Substitutions in an antibody Fv designed against TonB

Target, energy transducer TonB from Allochromatium (residues unprefixed): MTALQRAIARHQHYPAGARRHGQTGVATLAFVIESDGRLSQIRLAQSSGHASLDQAALQALARLGRFDPIPKSIGRSRWSLRIPIRFDLK

Starting Fv (heavy chain H: and light chain L:, each numbered sequentially): VH: QVQLVQSGAEVKKPGSSVKVSCKASGGTFRDYVFSWVRQAPGQGLEWMGGIDPEDGETNYAQKFQGRVTITADESTSTAYMELSSLRSEDTAVYYCARRPKEYGELEFWGQGTLVTVSS VL: DIVMTQSPDSLAVSLGERATINCKSSQSLFSKEDKLNLVAWYQQKPGQPPKLLIYWGKVLYSGVPDRFSGSGSGTDFTLTISSLQAEDVAVYYCQQMLSKHWTFGQGTKVEIK

Predicted starting complex, target first:
């Protein structure tokens, strides 16, 4: 999760309009890591309360596109995950 | 609640023009790009063009350049498509669809307007 | 214009089985500016307007069942229905939005075998 969160953050951009209007929140994304590390079935699981932030989160995950292959210890060919994407002004 | 409501079916003679309306509700009209897509009977989808109501900028498919005019009226939240010099092969269902400017996909579609061109 | 070619033109699949639809573009759909593949998938049921299923190649539109998934990059894209349901009988279209002159694939009809 920490390594995945850092990888997503590299593709995360704060929408200029949301920043100007002081909009903050947490968008929760749902997705699947395929056995080869590809990210699939990316979707919004819980809205941040602001559409621009939700789409920025989805863009970040779509841009990342893949992550490390699934560890064998998980015992799965596909791994469904949820991850919070935080937008703070500080 | 987003809704795109189009004008009713029309029967036209060859050589005439048709103007189809698309009234939008839900959201701010100028925040979206509106596109027109047609579908002849038993055929696939064909993009005709679109408009950004904020600045009136239009984009037309090359096939329709010179015959299609797309306009928008922000005061009534309505987009229009006018196709001139109609021929029988212009018989189709005409759809309007909209997308947010920021992420670009055709999110919502109108119910479609059948235009029949017959002699 | 960018040509979008779908295969197959029609597909018959048993209920509960996997359906796979391919879409090939005449040029890469990867936007250097957006860093995304600008391709979408639509479903059209008889007598209805198209509905957005997938955008940016792999993002599910709100309310779309998770049996739908999109994959691929560059010039080759795939729509997969992991377990076909009766309500999935429809024509499916891919669309590119990389150029201002948007184009659709010719469509793929999905039926129950």
């Amino acid at each position: 999760m920490t390594a995945l969160q850092r990888a997503i953050a590299r593709h995360q951009h704060y929408p200029a309009g949301a920043r100007r209007h002081g909009q903050t929140g947490v968008a929760t994304l749902a997705f699947v890591i395929e056995s080869d590390g590809r990210l699939s079935q990316i979707r919004l699981a819980q809205s941040s309360g602001h559409a621009s932030l939700d789409q920025a989160a989805l863009q970040a995950l779509a841009r990342l596109g893949r992550f490390d292959p699934i560890p064998k210890s998980i015992g799965r060919s596909r791994w469904s995950l949820r991850i919070p994407i935080r937008f703070d002004l500080k | 609640q987003v809704q795109l409501v189009q004008s009713g079916a029309e029967v036209k003679k060859p050589g005439s023009s048709v103007k189809v309306s698309c009234k939008a509700s839900g959201g701010t009209f100028r925040d979206y790009v509106f596109s027109w897509v047609r579908q002849a009977p038993g055929q696939g989808l064909e993009w005709m063009g679109g408009i950004d109501p904020e600045d009136g900028e239009t984009n037309y498919a090359q096939k329709f350049q010179g015959r299609v005019t797309i306009t928008a009226d922000e005061s009534t939240s309505t987009a229009y498509m006018e196709l001139s010099s109609l021929r029988s092969e212009d018989t189709a269902v005409y759809y309007c669809a909209r997308r947010p400017k920021e992420y670009g996909e055709l999110e919502f579609w109108g119910q479609g307007t059948l235009v029949t061109v017959s002699s | 214009d960018i040509v979008m070619t779908q295969s197959p033109d029609s597909l018959a699949v048993s209920l509960g089985e996997r359906a796979t639809i391919n879409c090939k573009s005449s040029q890469s759909l990867f936007s250097k500016e957006d860093k995304l593949n600008l391709v979408a998938w639509y479903q059209q049921k008889p007598g209805q307007p198209p509905k957005l299923l997938i955008y940016w190649g792999k993002v599910l539109y709100s309310g779309v069942p998770d049996r739908f998934s999109g994959s691929g990059s560059g010039t080759d894209f795939t729509l997969t229905i992991s377990s076909l349901q009766a309500e999935d009988v429809a024509v499916y279209y891919c669309q590119q939005m990389l150029s201002k002159h948007w184009t659709f694939g010719q469509g793929t009809k999905v039926e129950i075998k």

All structures and binding effects here are computed rather than measured, and may be mistaken.

Introducing P to L at position H:100, D to E at position L:34 and K to F at position L:58 is predicted to leave binding about the same. H:L100 gains a contact with A51, and L:E34 adds a salt bridge to R63 and a hydrogen bond to Q59. L:F58 lies against I42 and A62 but lacks the lysine's hydrogen bonds to the backbone of I42 and G65. Gains and losses may cancel. The starting Fv remains the parent, the best design so far and the one on which the next is built.

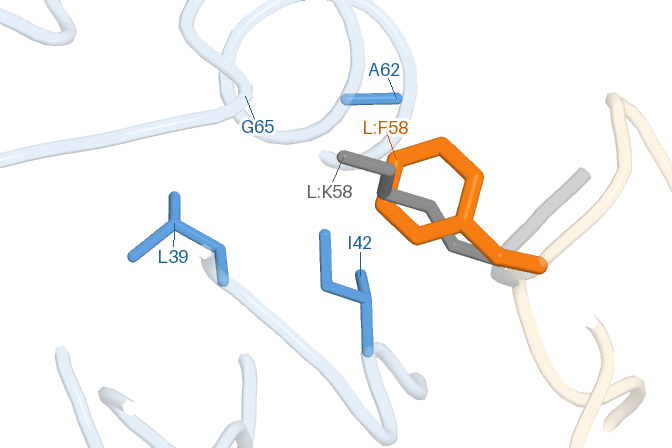
K to F at position L:58, with the old side chain gray, the new one orange and target residues L39, I42, A62 and G65 blue. Here and below, any dashes link polar atoms that lie close in one sampled model; only those that persist from model to model count as bonds in the text.

When D to Y at position L:34, Y to E at position L:55 and L to R at position L:60 enter the parent, predicted binding is greatly weakened. No reliable complex emerges. In the parent, L:Y55 hydrogen-bonds to Q55 and L:L60 rests on Q41 and R43. An arginine beside R43 could be repelled, but its effect cannot be separated from the others.

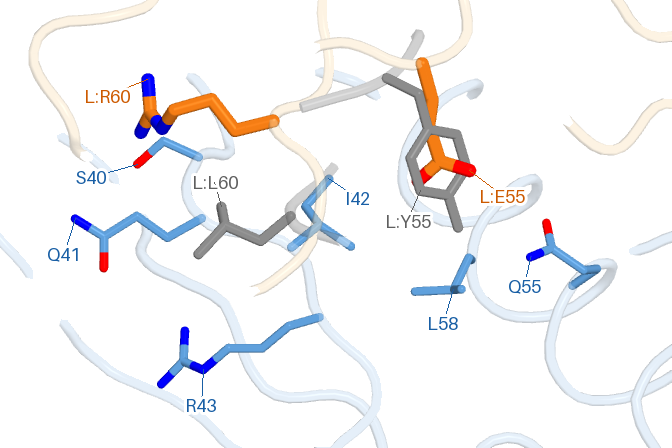
L to R at position L:60 and Y to E at position L:55, with target Q41, I42, R43 and Q55.

V to F at position L:59 gives a much worse predicted binder. The valine sits against the hydrophobic target residues I42 and L58. The variant cannot be placed with confidence, which suggests that this spot has no room for an aromatic ring.

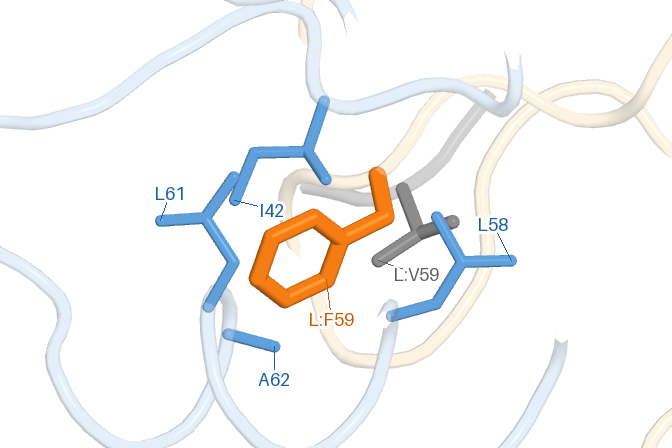
V to F at position L:59, overlaid on the parent's pose, with target I42, L58, L61 and A62.

Judged against the parent, the design with D to P at position L:34, V to T at position L:59 and L to F at position L:60 has a far looser predicted hold. Its binding mode is unresolved. Proline could distort the backbone that bonds to R63, threonine brings a hydroxyl to a hydrophobic contact, and phenylalanine may crowd Q41 and R43. Any of these could contribute.

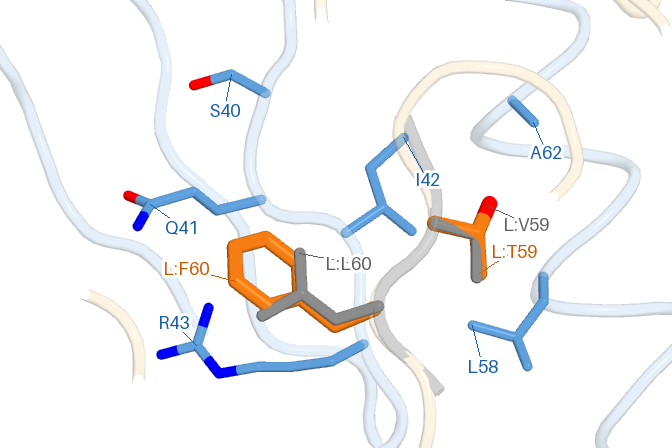
V to T at position L:59 and L to F at position L:60, overlaid on the parent's pose, with target Q41, I42, R43 and L58.

The design with G to H at position H:104, E to D at position H:107 and K to F at position L:58 is predicted to bind better, and becomes the parent. Neither heavy-chain position touches the target steadily, before or after. L:F58 gives up the lysine's hydrogen bond to G65 and spreads over L39, I42, A62 and G65. Its backbone keeps the bond to I42 and now also pairs with Q41. L:F68 gains a backbone hydrogen bond to Q41, while L:V59 loses contact with target L58. A ring plausibly suits this nonpolar patch better than a charged side chain. However, the same phenylalanine appears in the first design without a net gain, so the credit stays with the whole set.

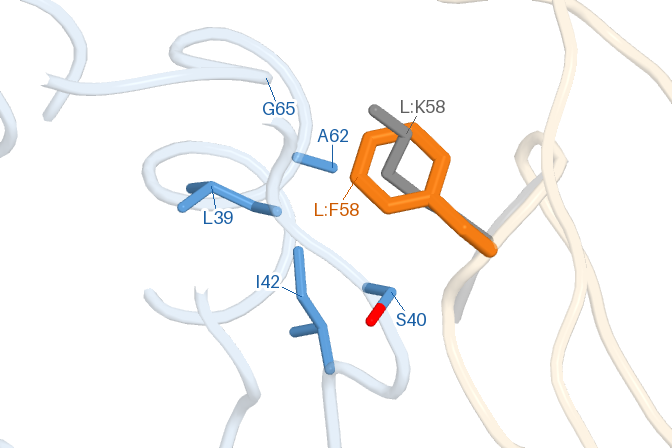
K to F at position L:58, with target L39, S40, I42, A62 and G65.

The complex bearing L to W at position L:36, Y to M at position L:55 and F to Y at position L:58 is expected to be far looser than the parent's. No dependable arrangement is found. Tryptophan may be too large where L:L36 meets Q59, A62 and R63, and methionine lacks the hydroxyl that L:Y55 can offer Q55, but the individual effects are unknown.

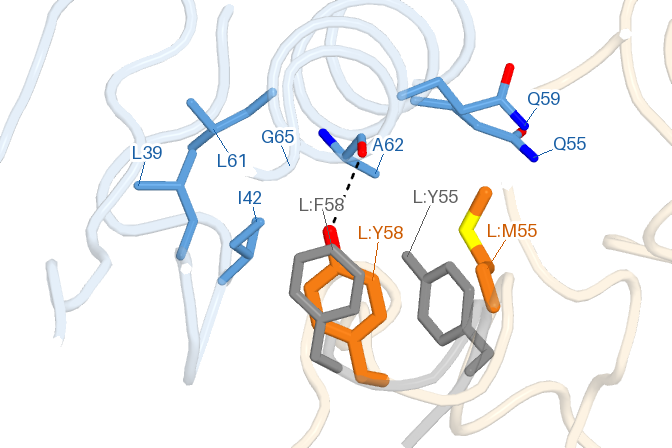
F to Y at position L:58 and Y to M at position L:55, with target L39, I42, Q55, A62 and G65.

Introducing Y to Q at position L:55 is predicted to lower binding. Glutamine still hydrogen-bonds to Q55, and new contacts form from H:E102 to P15 and G17 and from H:Y103 to A56. However, L:F58 loses L39 and its backbone pairing with Q41 and I42. A hydrogen bond alone thus seems insufficient here, and the tyrosine ring may help seat the neighboring loop against the target strand.

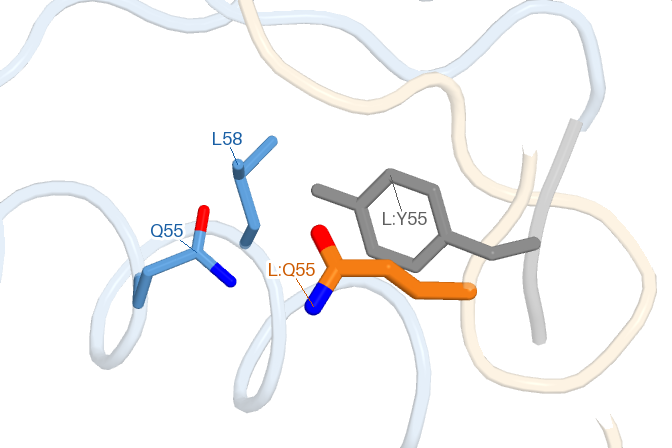
Y to Q at position L:55, with target Q55 and L58.

When S to N at position L:31 is made in the parent, modelled binding is sharply weakened. Neither residue has a stable target contact, yet the backbone bonds from L:F58 to Q41 and I42, and from L:F68 to Q41, disappear. The effect appears indirect, perhaps through the shape of the first light-chain loop.

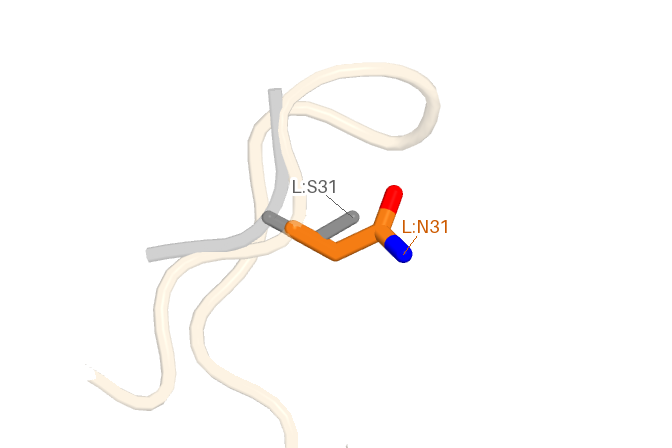
S to N at position L:31, with no target residue close enough to draw.

K to N at position L:35 yields a far worse binder in the prediction. The parent's lysine lies along R63, whereas the variant has no well-defined position on the target. Since lysine and arginine are both positive, the useful feature is probably the lysine's long hydrocarbon stem, which asparagine lacks.

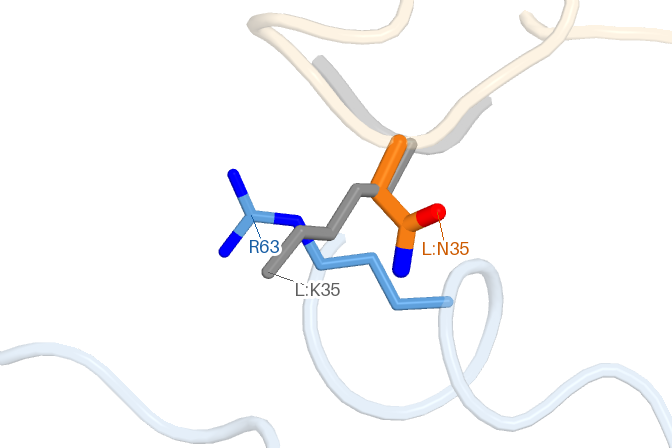
K to N at position L:35, with target R63.

Relative to the parent, the design with L to W at position L:36 has a much looser computed hold. Leucine fits against the helix at Q59, A62 and R63, and with tryptophan no credible complex forms, probably because of its bulk. This substitution alone could account for the loss in the earlier design that includes it.

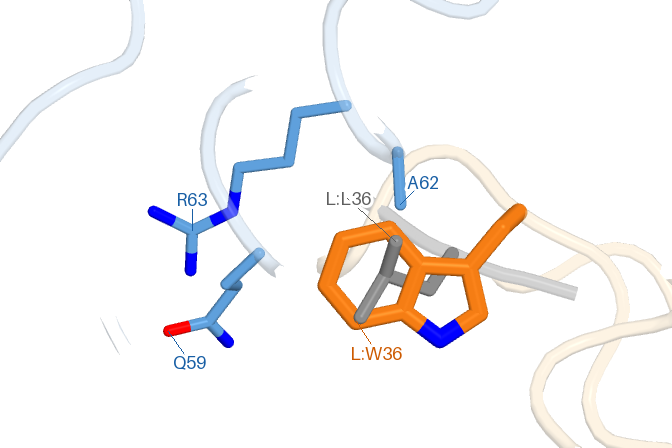
L to W at position L:36, with target Q59, A62 and R63.

The design with Y to I at position H:103, D to Y at position L:34 and F to Y at position L:58 is predicted to bind worse. H:I103 still meets Q55, and L:Y34 keeps the backbone bond to R63. L:Y58 retains its backbone pairing but loses the packing against L39, I42, A62 and G65. Nearby, L:V59 regains target L58 and L:L36 loses Q59. The added hydroxyl at L:58 may suit the nonpolar patch poorly, although it is not tested alone.

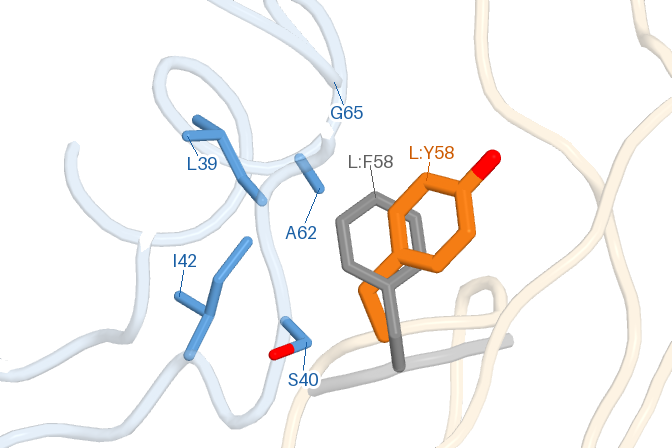
F to Y at position L:58, with target L39, S40, I42, A62 and G65.

The complex bearing K to S at position L:32 is expected to be looser than the parent's. Neither side chain makes lasting contact with the target, and the only contact lost is between L:L36 and Q59. The contacts do not clearly explain the result.

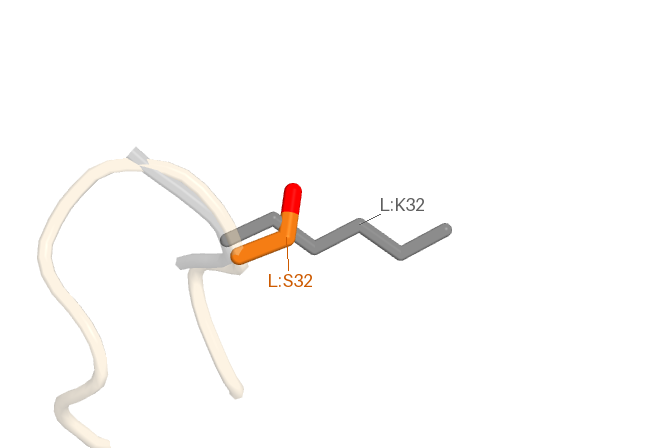
K to S at position L:32, with no target residue near enough to show.

Introducing D to E at position L:34 is predicted to raise binding, and this design becomes the parent. Glutamate preserves the backbone hydrogen bond to R63 and adds a salt bridge to the same residue. Its extra methylene probably brings the negative charge within reach of the arginine. L:L36 loses Q59 here too, so that contact appears dispensable.

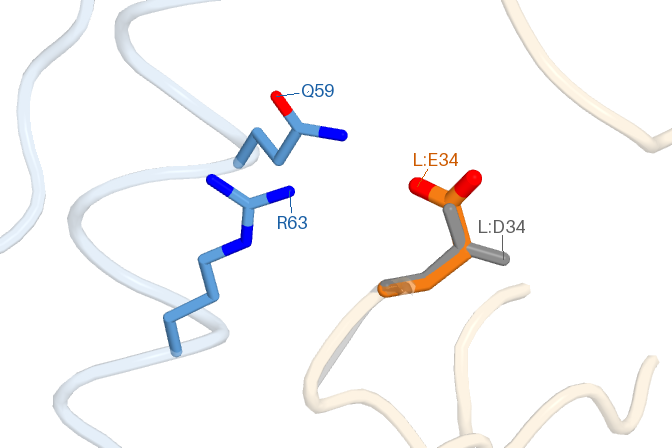
D to E at position L:34, with target Q59 and R63.

When L to Q at position L:38 is introduced, predicted binding is essentially unchanged. Neither residue engages the target consistently, which may explain the tolerance for a polar group. L:W56 picks up a contact with A62 without evident benefit, and the substitution is not carried forward.

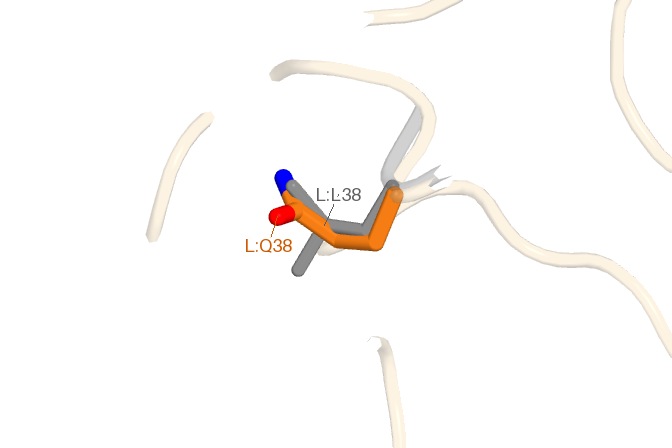
L to Q at position L:38, with no target residue within drawing range.

K to N at position L:35, now in the parent containing L:E34, again gives a much worse predicted binder. Where lysine rests against R63, asparagine only grazes R63 and target H11, and L:F58 loses contact with G65. This supports the inference that L:35 needs a long side chain, even with a glutamate next door.

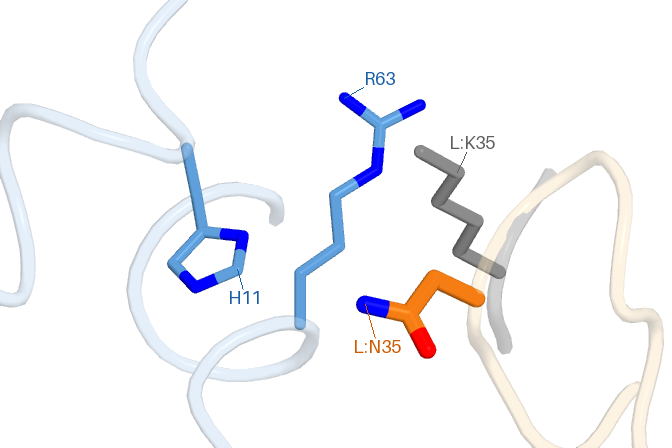
K to N at position L:35, with target H11 and R63.

Compared with the parent, the design with Y to T at position L:55, F to Y at position L:58 and V to G at position L:59 has a far looser modelled hold. The smaller L:T55 and L:G59 scarcely reach Q55 and I42, respectively. L:Y58 touches I42 and A62 and bonds to the A62 backbone, but no longer pairs with the strand. The Fv shifts, bringing H:T28 to target H21 and H:D31 into a salt bridge with R20, while L:K35 loses R63 and both L:L60 and L:D66 lose Q41. The new heavy-chain contacts apparently cannot replace the light-chain fit.

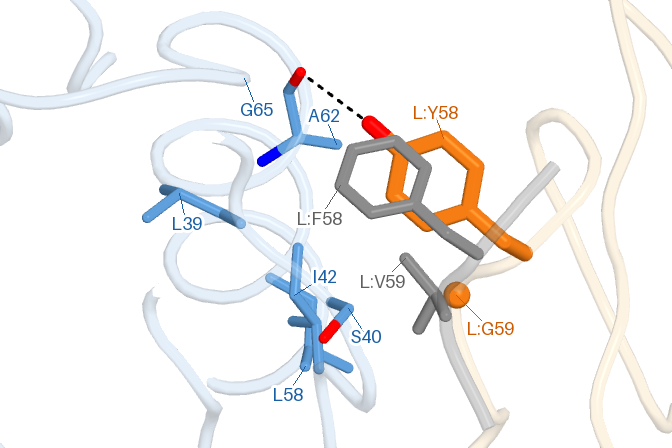
F to Y at position L:58 and V to G at position L:59, with target L39, I42, L58, A62 and G65.

The design with Y to K at position H:103, E to Q at position L:34 and L to I at position L:60 is predicted to bind far worse. H:K103 maintains contact with Q55. The neutral L:Q34 keeps the backbone bond to R63 but loses the salt bridge, and L:I60 keeps Q41 and I42 but loses R43. The backbone bonds from L:F58 and L:F68 to Q41 also disappear. Both the missing charge and isoleucine's different branching are plausible causes, though neither is isolated.

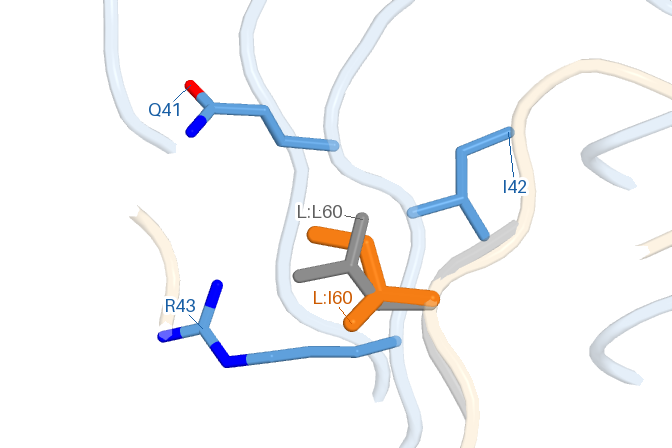
L to I at position L:60, with target Q41, I42 and R43.

The best design overall carries G to H at position H:104, E to D at position H:107, D to E at position L:34 and K to F at position L:58. It is predicted to bind far better than the starting Fv, and its interface is modelled with confidence.

Final Fv: VH: QVQLVQSGAEVKKPGSSVKVSCKASGGTFRDYVFSWVRQAPGQGLEWMGGIDPEDGETNYAQKFQGRVTITADESTSTAYMELSSLRSEDTAVYYCARRPKEYHELDFWGQGTLVTVSS VL: DIVMTQSPDSLAVSLGERATINCKSSQSLFSKEEKLNLVAWYQQKPGQPPKLLIYWGFVLYSGVPDRFSGSGSGTDFTLTISSLQAEDVAVYYCQQMLSKHWTFGQGTKVEIK

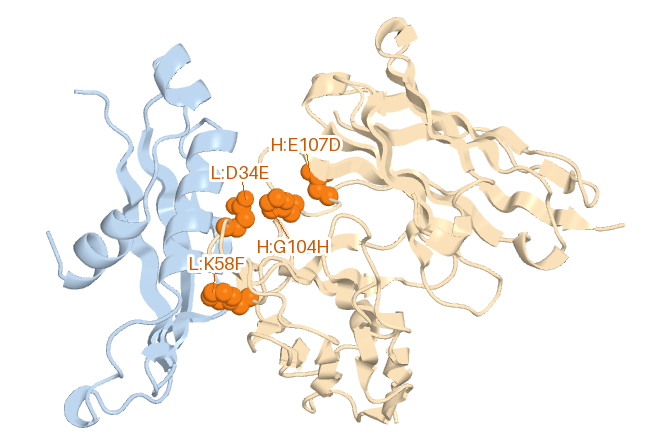
The whole final complex, with the target pale blue, the binder pale orange and side chains that differ from the start as orange spheres.

The predictions favor a binder whose light chain spans the target strand around I42 and the helix from Q55 to R63. Along the strand, they favor backbone hydrogen bonds from L:F58, L:L60, L:D66 and L:F68 to Q41 or I42. The preferred side chains there are hydrophobic: phenylalanine at L:58 over L39, I42, A62 and G65, a compact valine at L:59 against I42, and leucine at L:60 across Q41 and R43. The choices at L:58 and L:60 rest only on combined substitutions.

Along the helix, the predictions favor surrounding R63 with a glutamate at L:34 long enough for a salt bridge, a long lysine at L:35 and a medium-sized leucine at L:36. Aromatic residues cover the rest, with L:W56 against target L58 and Q59, and L:Y55 and H:Y103 at Q55. The predictions disfavor large rings at L:36 and L:59, asparagine at L:35, loss of the tyrosine at L:55 and, less certainly, tyrosine at L:58. They also favor keeping L:S31 and L:K32, whose replacement lowers predicted binding even though neither steadily touches the target.